Student: The target is a transcriptional regulator from Mucilaginibacter.

Target sequence: MSFLSEDFTDNDVQLSKFARAMALPVRVFILRMIIESGNSISKKAFYDNSYNSRTIDKHILELKSLGIIKTNTVKTGIIYCIDQNLFNQMSNRFHLFFDATKSLSNSR

Starting binder: GKEIEELIKELEELAKEYSKKTKGSKLAEFAEDMTDAAIALAYFYAKLPGDTPKGKEILKKFIDLLREAIANL

In silico complex, binder last:
């Protein structure tokens, strides 16, 4: 289909990568836990709220490799936080996506 | 306006409806993925930096997009 290969903008690609990264309930759960903690939650807190630590570890590693979360080592262990700059960038890409859709519907 | 939780519920219902009506398509998969992304962003802005209106705006814009998309099927 031509729109899949010829009409994709860089914004479409980056937004799609972010959306696909979020498309697992366990990942939404991980991010929600970090956000509700004030963007700083310990690895222990995840295990206290989850019975499957191997699954959580795998998703944490993948979210980190995608740049969605960051880790810090503090004296009490490892803490997790969301990369706020990436989330701000994705919010802007959402707005660009909506603006492009509106522009197409308004143009003749 | 509506609370964020109400907007999330409405978005999830619309995404489910769109996915059912476009079953087996890339559009169904895209709508579900974008719904999860929008929810994550809305929660982010509501809690960090505490900009609840910005979180609601993202949800409302995607809700409007899905409603229009469903109407055009």
């Amino acid at each position: 289909m031509s729109f899949l290969s010829e009409d994709f903008t860089d914004n479409d690609v980056q937004l799609s990568k972010f959306a696909r990264a979020m498309a697992l309930p366990v990942r939404v759960f991980i991010l929600r836990m970090i956000i509700e903690s004030g963007n700083s939650i310990s690895k222990k807190a995840f295990y206290d709220n989850s019975y499957n630590s191997r699954t959580i570890d795998k998703h944490i590693l993948e979210l980190k490799s995608l740049g969605i979360i960051k880790t810090n080592t503090v004296k009490t262990g490892i803490i997790y936080c969301i990369d706020q700059n990436l989330f701000n960038q994705m919010s802007n890409r959402f707005h660009l996506f909506f603006d492009a859709t509106k522009s197409l519907s308004n143009s003749r | 306006g509506k609370e964020i939780e109400e907007l999330i519920k409405e978005l999830e219902e619309l995404a489910k409806e769109y996915s059912k009506k476009t079953k087996g398509s890339k559009l169904a998969e895209f709508a579900e993925d974008m719904t999860d992304a929008a929810i994550a962003l809305a929660y982010f802005y509501a809690k960090l930096p505490g900009d609840t209106p910005k979180g609601k705006e993202i949800l409302k814009k995607f809700i409007d997009l899905l409603r229009e998309a469903i109407a055009n099927l």

All the structures and outcomes we discuss are a model's predictions, unverified by experiment.

The first trial is A40→I in the binder's second helix, where alanine touches the target's M22. Could it cost the binder some of its grip?

Tutor: No, the predicted grip tightens greatly. Isoleucine keeps M22 and reaches the target's F87, probably filling hydrophobic space that alanine leaves empty. Nearby, the binder's Y43, F44 and Y45 gain contacts too. This design becomes the reference, which we mutate and compare against.

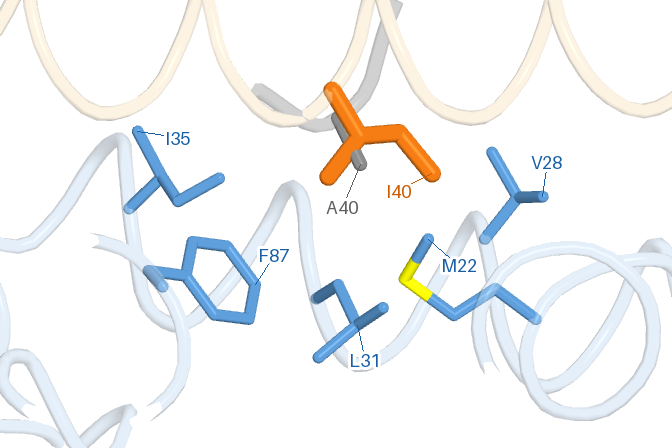
A40→I beside M22, V28, L31, I35 and F87, with the old side chain gray, the new one orange and target residues blue. The close-ups each come from a single predicted structure, whose polar contacts are dashed; the text counts only contacts that most of the models share.

Student: M34, on the same helix, lies against the target's L15, F94 and F97. Comment on whether M34→I favours or disfavours binding.

Tutor: It strongly disfavours predicted binding. Isoleucine keeps both phenylalanines but trades L15 for A19. This spot may need methionine's slender, flexible reach.

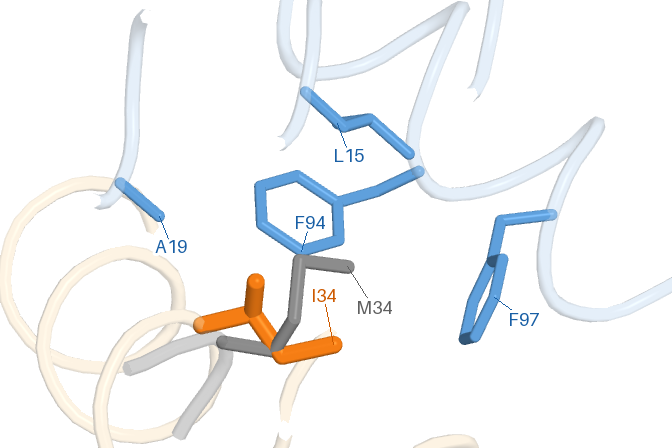
M34→I with the target's L15, A19, F94 and F97.

Student: The binder's F44 nestles among the target's I35, I82, Q84 and F87. Does F44→L compromise recognition?

Tutor: Yes, predicted recognition suffers badly, and no reliable binding arrangement emerges. Leucine is hydrophobic too, but probably cannot fill this site as the flat ring does.

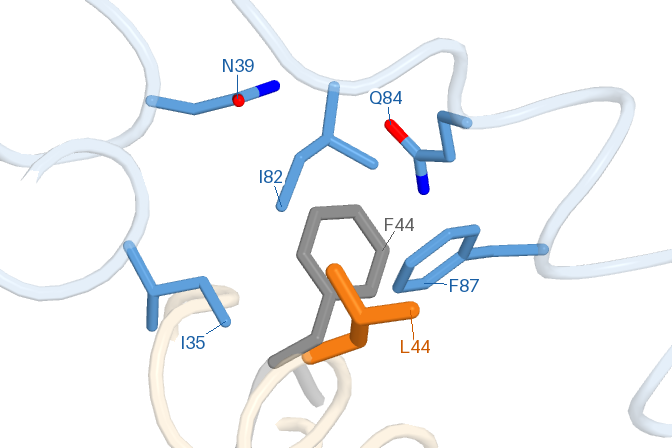
F44→L, overlaid on the reference pose, with the target's I35, N39, I82, Q84 and F87.

Student: D36 has no stable target contact, L48 grazes the target's G38, N39 and Q84, and L65, in the third helix, meets its F3, F97, F98 and T101. Could D36→S, L48→V and L65→Y together weaken the grip?

Tutor: No, the modelled grip tightens, and this becomes the reference. S36 skims the target's M22 and A23, V48 settles against I35 and N39, and Y65 keeps all of leucine's partners but F3. The binder's I40 also gains the target's V28. Snugger packing may explain it, but no single mutation can take the credit.

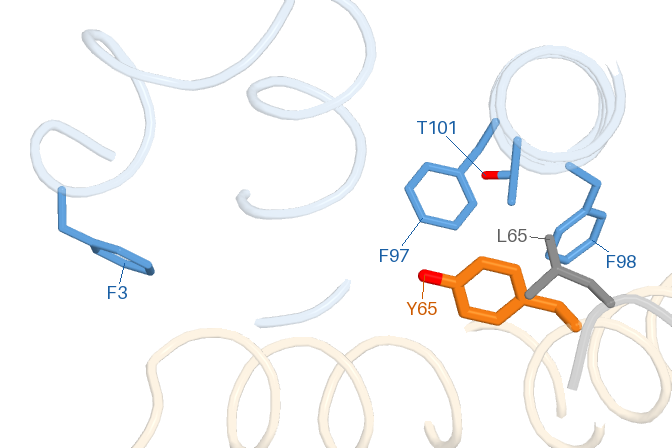
L65→Y with the target's F3, F97, F98 and T101.

Student: D33 contacts the target's A19 and A23, L41 its F18, F87, M90 and F94, and V48 its I35 and N39. Do D33→E, L41→Q and V48→G together favour or disfavour binding?

Tutor: They heavily disfavour it in the prediction. E33 adds the target's R20, Q41 swaps M90 for S91 and hydrogen-bonds to F87's backbone, and G48 hardly reaches I35. A polar amide among aromatic rings and a helix-loosening glycine are both plausible causes.

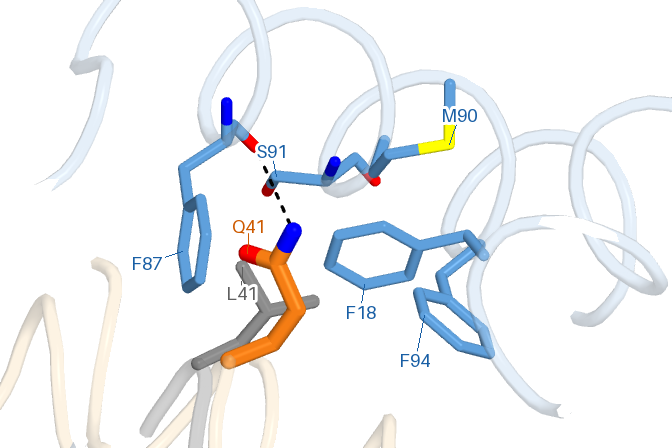
L41→Q with the target's F18, F87, M90, S91 and F94.

Student: Does V48→A alone, at that contact with the target's I35 and N39, compromise recognition?

Tutor: Yes, predicted recognition declines. Alanine loses I35 and only brushes N39. A new salt bridge from the binder's K61 to the target's D99 apparently cannot repay the lost packing.

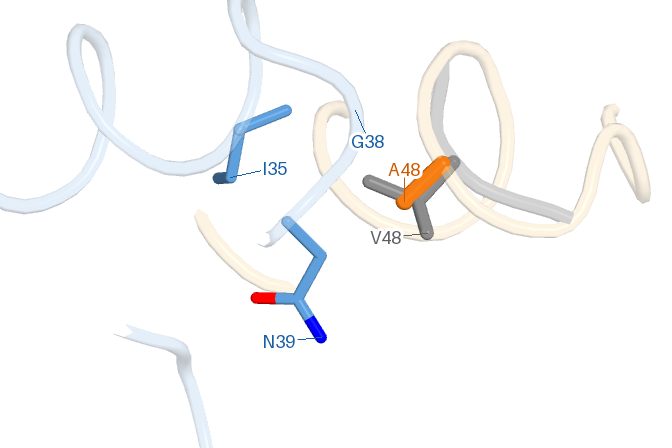
V48→A with the target's I35, G38 and N39.

Student: I40 sits among the target's M22, V28, L31 and F87, K54 skims its N88 and S91, and F62 rests on its F98. Could I40→F, K54→M and F62→E cost some grip?

Tutor: Yes, the computed grip loosens sharply, leaving no dependable pose. A ring may overfill the pocket at 40, and a charge may sit poorly beside F98, though the effects cannot be separated.

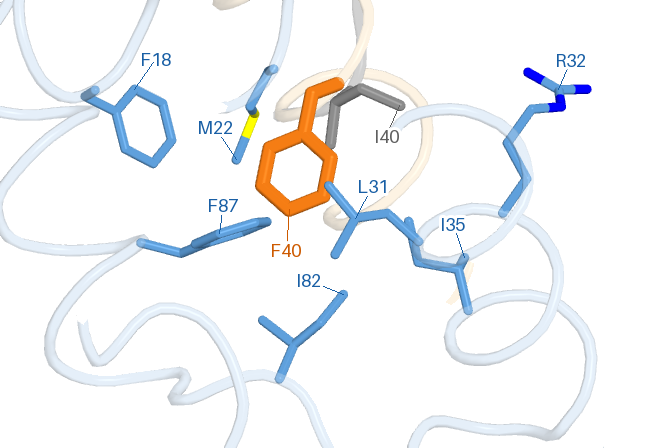
I40→F, overlaid on the reference pose, with target residues including M22, L31 and F87.

Student: Comment on M34→W, F44→Y and Y65→M together. The old residues cover the target's L15, F94 and F97; I35, I82, Q84 and F87; and F97, F98 and T101, respectively.

Tutor: They strongly disfavour predicted binding. Y44 keeps the same partners, W34 trades F97 for A19, and M65 shifts to F94, H95 and F98. Uncovering the target's F97 may matter, as may the added bulk at 34 or hydroxyl at 44.

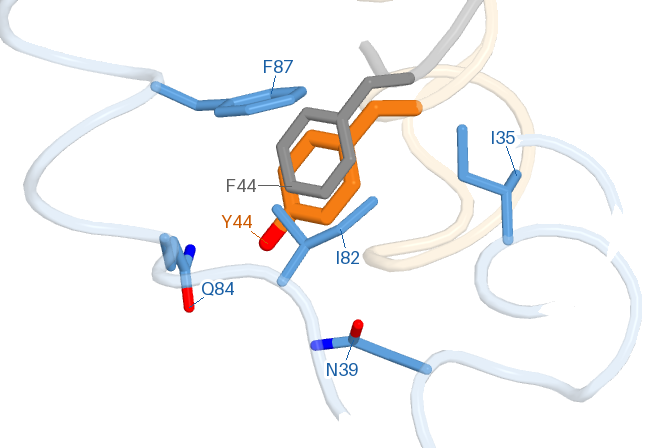
F44→Y with the target's I35, N39, I82, Q84 and F87.

Student: F62's only target partner is F98. Does F62→L compromise recognition?

Tutor: No, predicted recognition is essentially unaffected, and the reference stays. Leucine still touches F98, so a ring seems unnecessary here, although some contacts change elsewhere.

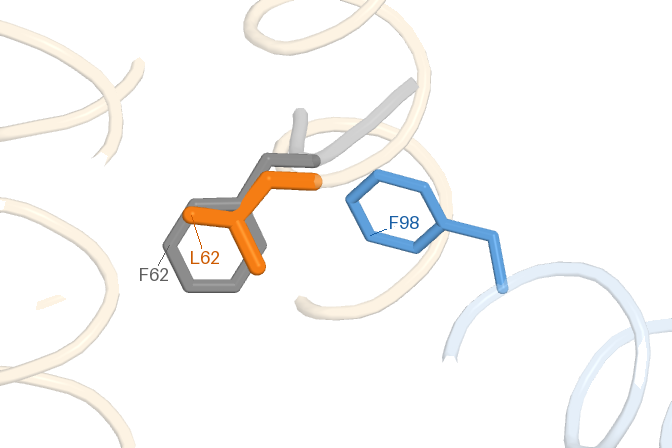
F62→L with the target's F98.

Student: Could D33→L, where aspartate lies against the target's A19 and A23, loosen the grip?

Tutor: Yes, the modelled grip loosens greatly. Leucine keeps A19 and exchanges A23 for R20, while the binder's Y65 loses the target's F97. A short, acidic side chain may suit this place near an arginine, though aspartate shows no salt bridge.

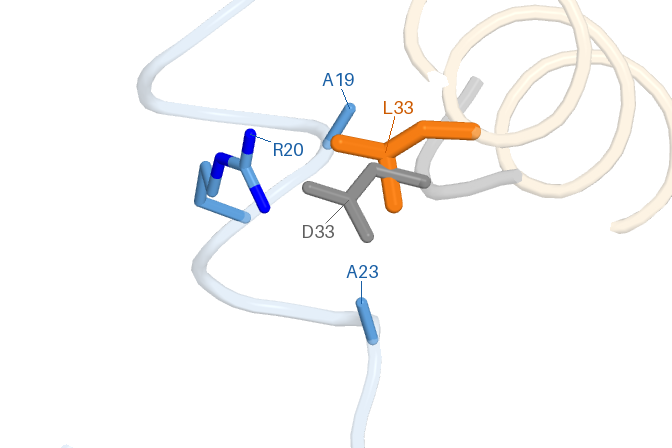
D33→L with the target's A19, R20 and A23.

Student: K54, in the third helix, only grazes the target's N88 and S91. Does K54→E favour or disfavour binding?

Tutor: It disfavours predicted binding. Glutamate gains a hydrogen bond to S91, but the binder's V48 loses the target's I35. An exposed hydrogen bond competes with water, so it may be worth less than that packing.

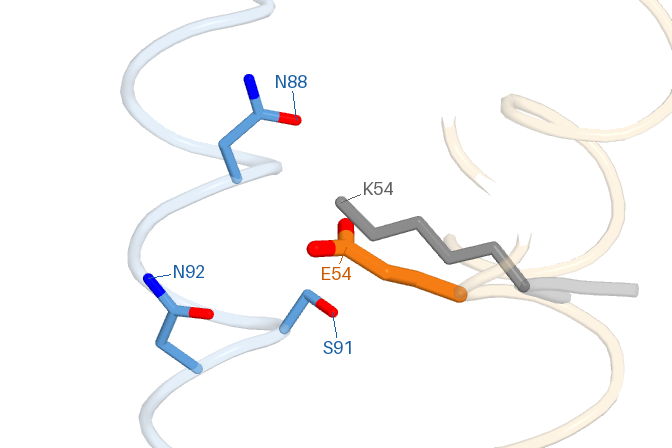
K54→E with the target's N88, S91 and N92.

Student: F30 leans on the target's S16 and F97, while P49, in a loop, brushes its Q84, and K54 its N88 and S91. Do F30→E, P49→G and K54→D compromise recognition?

Tutor: Yes, severely in the prediction, with no trustworthy pose. Lost aromatic packing, a floppier loop and the reversed charge could each contribute.

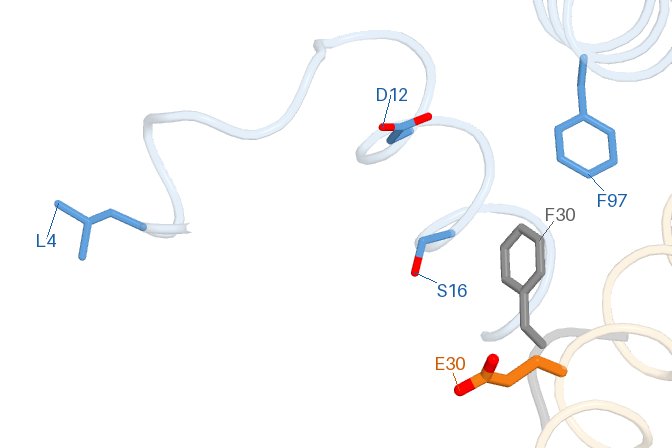
F30→E with the target's L4, D12, S16 and F97.

Student: Could D33→F, again at the contact with the target's A19 and A23, cost some grip?

Tutor: Yes, the predicted grip is far weaker, and the binder finds no convincing placement. As with leucine, a bulkier, uncharged group seems ill suited so close to the target's helix.

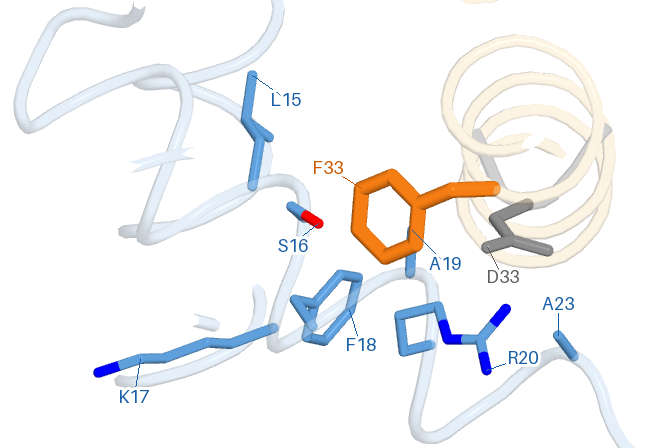
D33→F, overlaid on the reference pose, with target residues including A19, R20 and A23.

Student: The binder's K61 runs along the target's H95 and F98. Comment on how K61→F affects binding.

Tutor: It strongly disfavours computed binding, and the pose becomes uncertain. Lysine can lay its chain against rings while keeping its charge in water near the target's D99, which phenylalanine cannot imitate. That may be the reason.

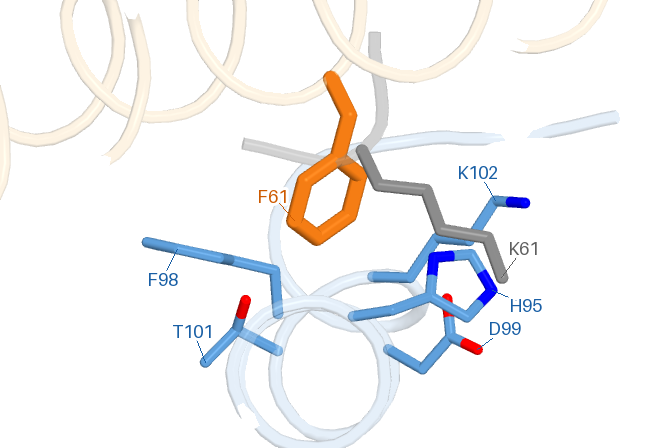
K61→F with the target's H95, F98, D99, T101 and K102.

Student: D33 meets the target's A19 and A23, V48 its I35 and N39, and I58 lightly touches its S91, H95 and F98. Do D33→I, V48→F and I58→K compromise recognition?

Tutor: Yes, predicted recognition falls steeply, without a credible pose. Another hydrophobic residue at 33 fits the earlier pattern, but crowding at 48 or the charge at 58 could also matter.

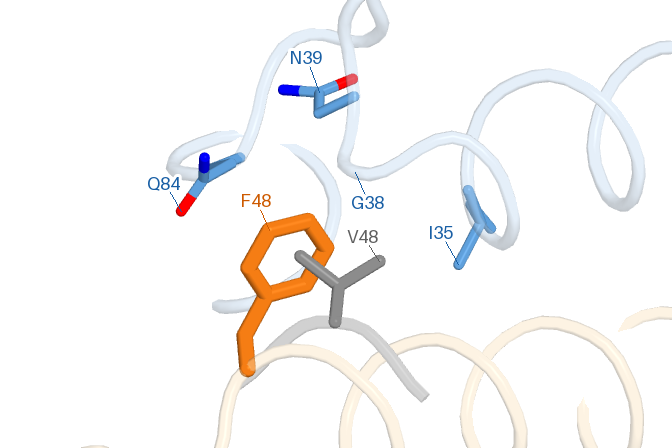
V48→F with the target's I35, G38, N39 and Q84.

Student: Could F44→M, amid the target's I35, I82, Q84 and F87, loosen the grip?

Tutor: Yes, the expected grip loosens greatly. Methionine retains only I82 and F87, and the binder's L41 loses the target's F18 and M90. Together with leucine, this suggests the site needs phenylalanine's breadth.

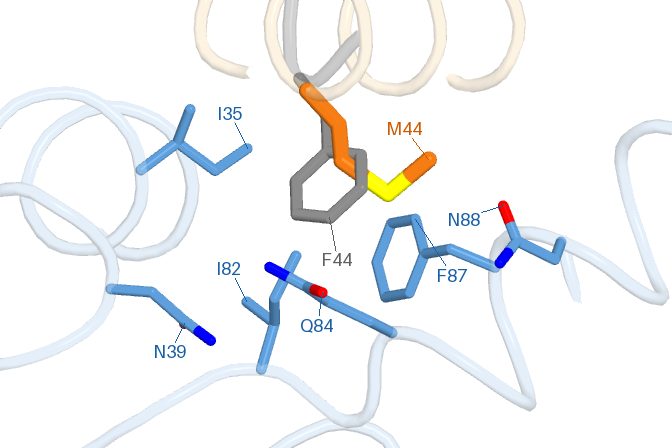
F44→M with the target's I35, N39, I82, Q84, F87 and N88.

Student: Does F62→Y, at the contact with the target's F98, favour or disfavour binding?

Tutor: It heavily disfavours predicted binding. Tyrosine still rests on F98, so the contacts do not explain the drop. Since leucine is tolerated, the hydroxyl's polarity or extra length may be unwelcome.

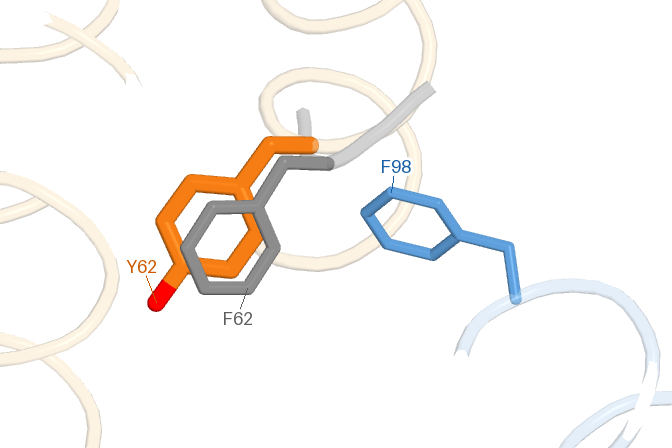
F62→Y with the target's F98.

Student: M34 touches the target's L15, F94 and F97, and F44 its I35, I82, Q84 and F87. Y43 lies against its R32, I35 and E36, hydrogen-bonding to E36. Do M34→F, Y43→H and F44→E compromise recognition?

Tutor: Yes, modelled recognition is far poorer, and no pose can be trusted. Burying a charge at 44 is a likely cause, though the other mutations may add to it.

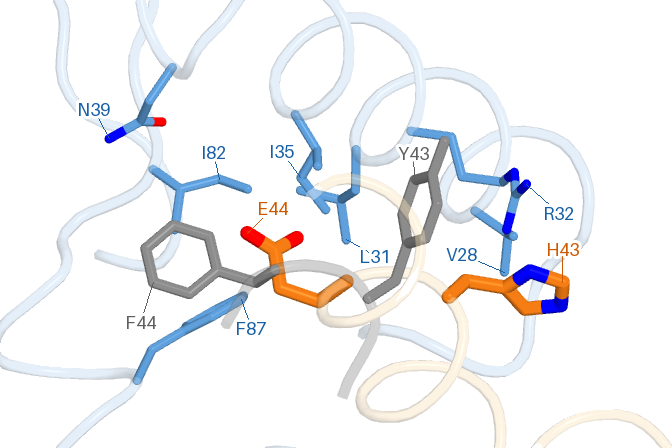
F44→E and Y43→H, overlaid on the reference pose, with target residues including R32, I35, I82 and F87.

Student: Which design is best overall?

Tutor: The one carrying D36→S, A40→I, L48→V and L65→Y. It is predicted to bind far better than the start, and its interface is modelled with confidence.

Its sequence is: GKEIEELIKELEELAKEYSKKTKGSKLAEFAEDMTSAAIILAYFYAKVPGDTPKGKEILKKFIDYLREAIANL

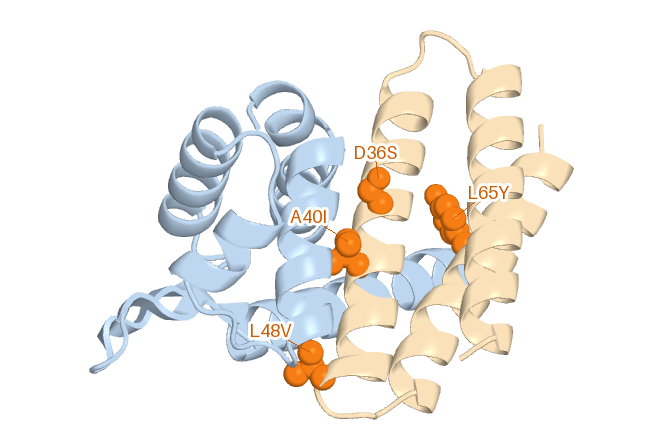
The final complex, with the target pale blue, the binder pale orange and the mutated side chains as orange spheres.

Student: What does this target want from a binder?

Tutor: The predictions favour a closely fitted hydrophobic face on the binder's second helix. Isoleucine at 40 fills the pocket of the target's M22, V28, L31 and F87, and phenylalanine at 44 spans its I35, I82, Q84 and F87. Flexible M34, with L41 and F30, covers the patch around the target's F94 and F97, and valine suits 48. The binder's Y43 and Y45 add hydrogen bonds to the target's E36 and N88.

On the third helix, the predictions favour surrounding the target's F98 with lysine at 61, phenylalanine or leucine at 62, and Y65, although that tyrosine's own contribution is not isolated.

They argue against bulky hydrophobics in place of D33, trimming V48, glutamate at 54, phenylalanine at 61 and tyrosine at 62. Even mild substitutions at 34 and 44 fare badly, so fit appears to matter more than hydrophobicity alone.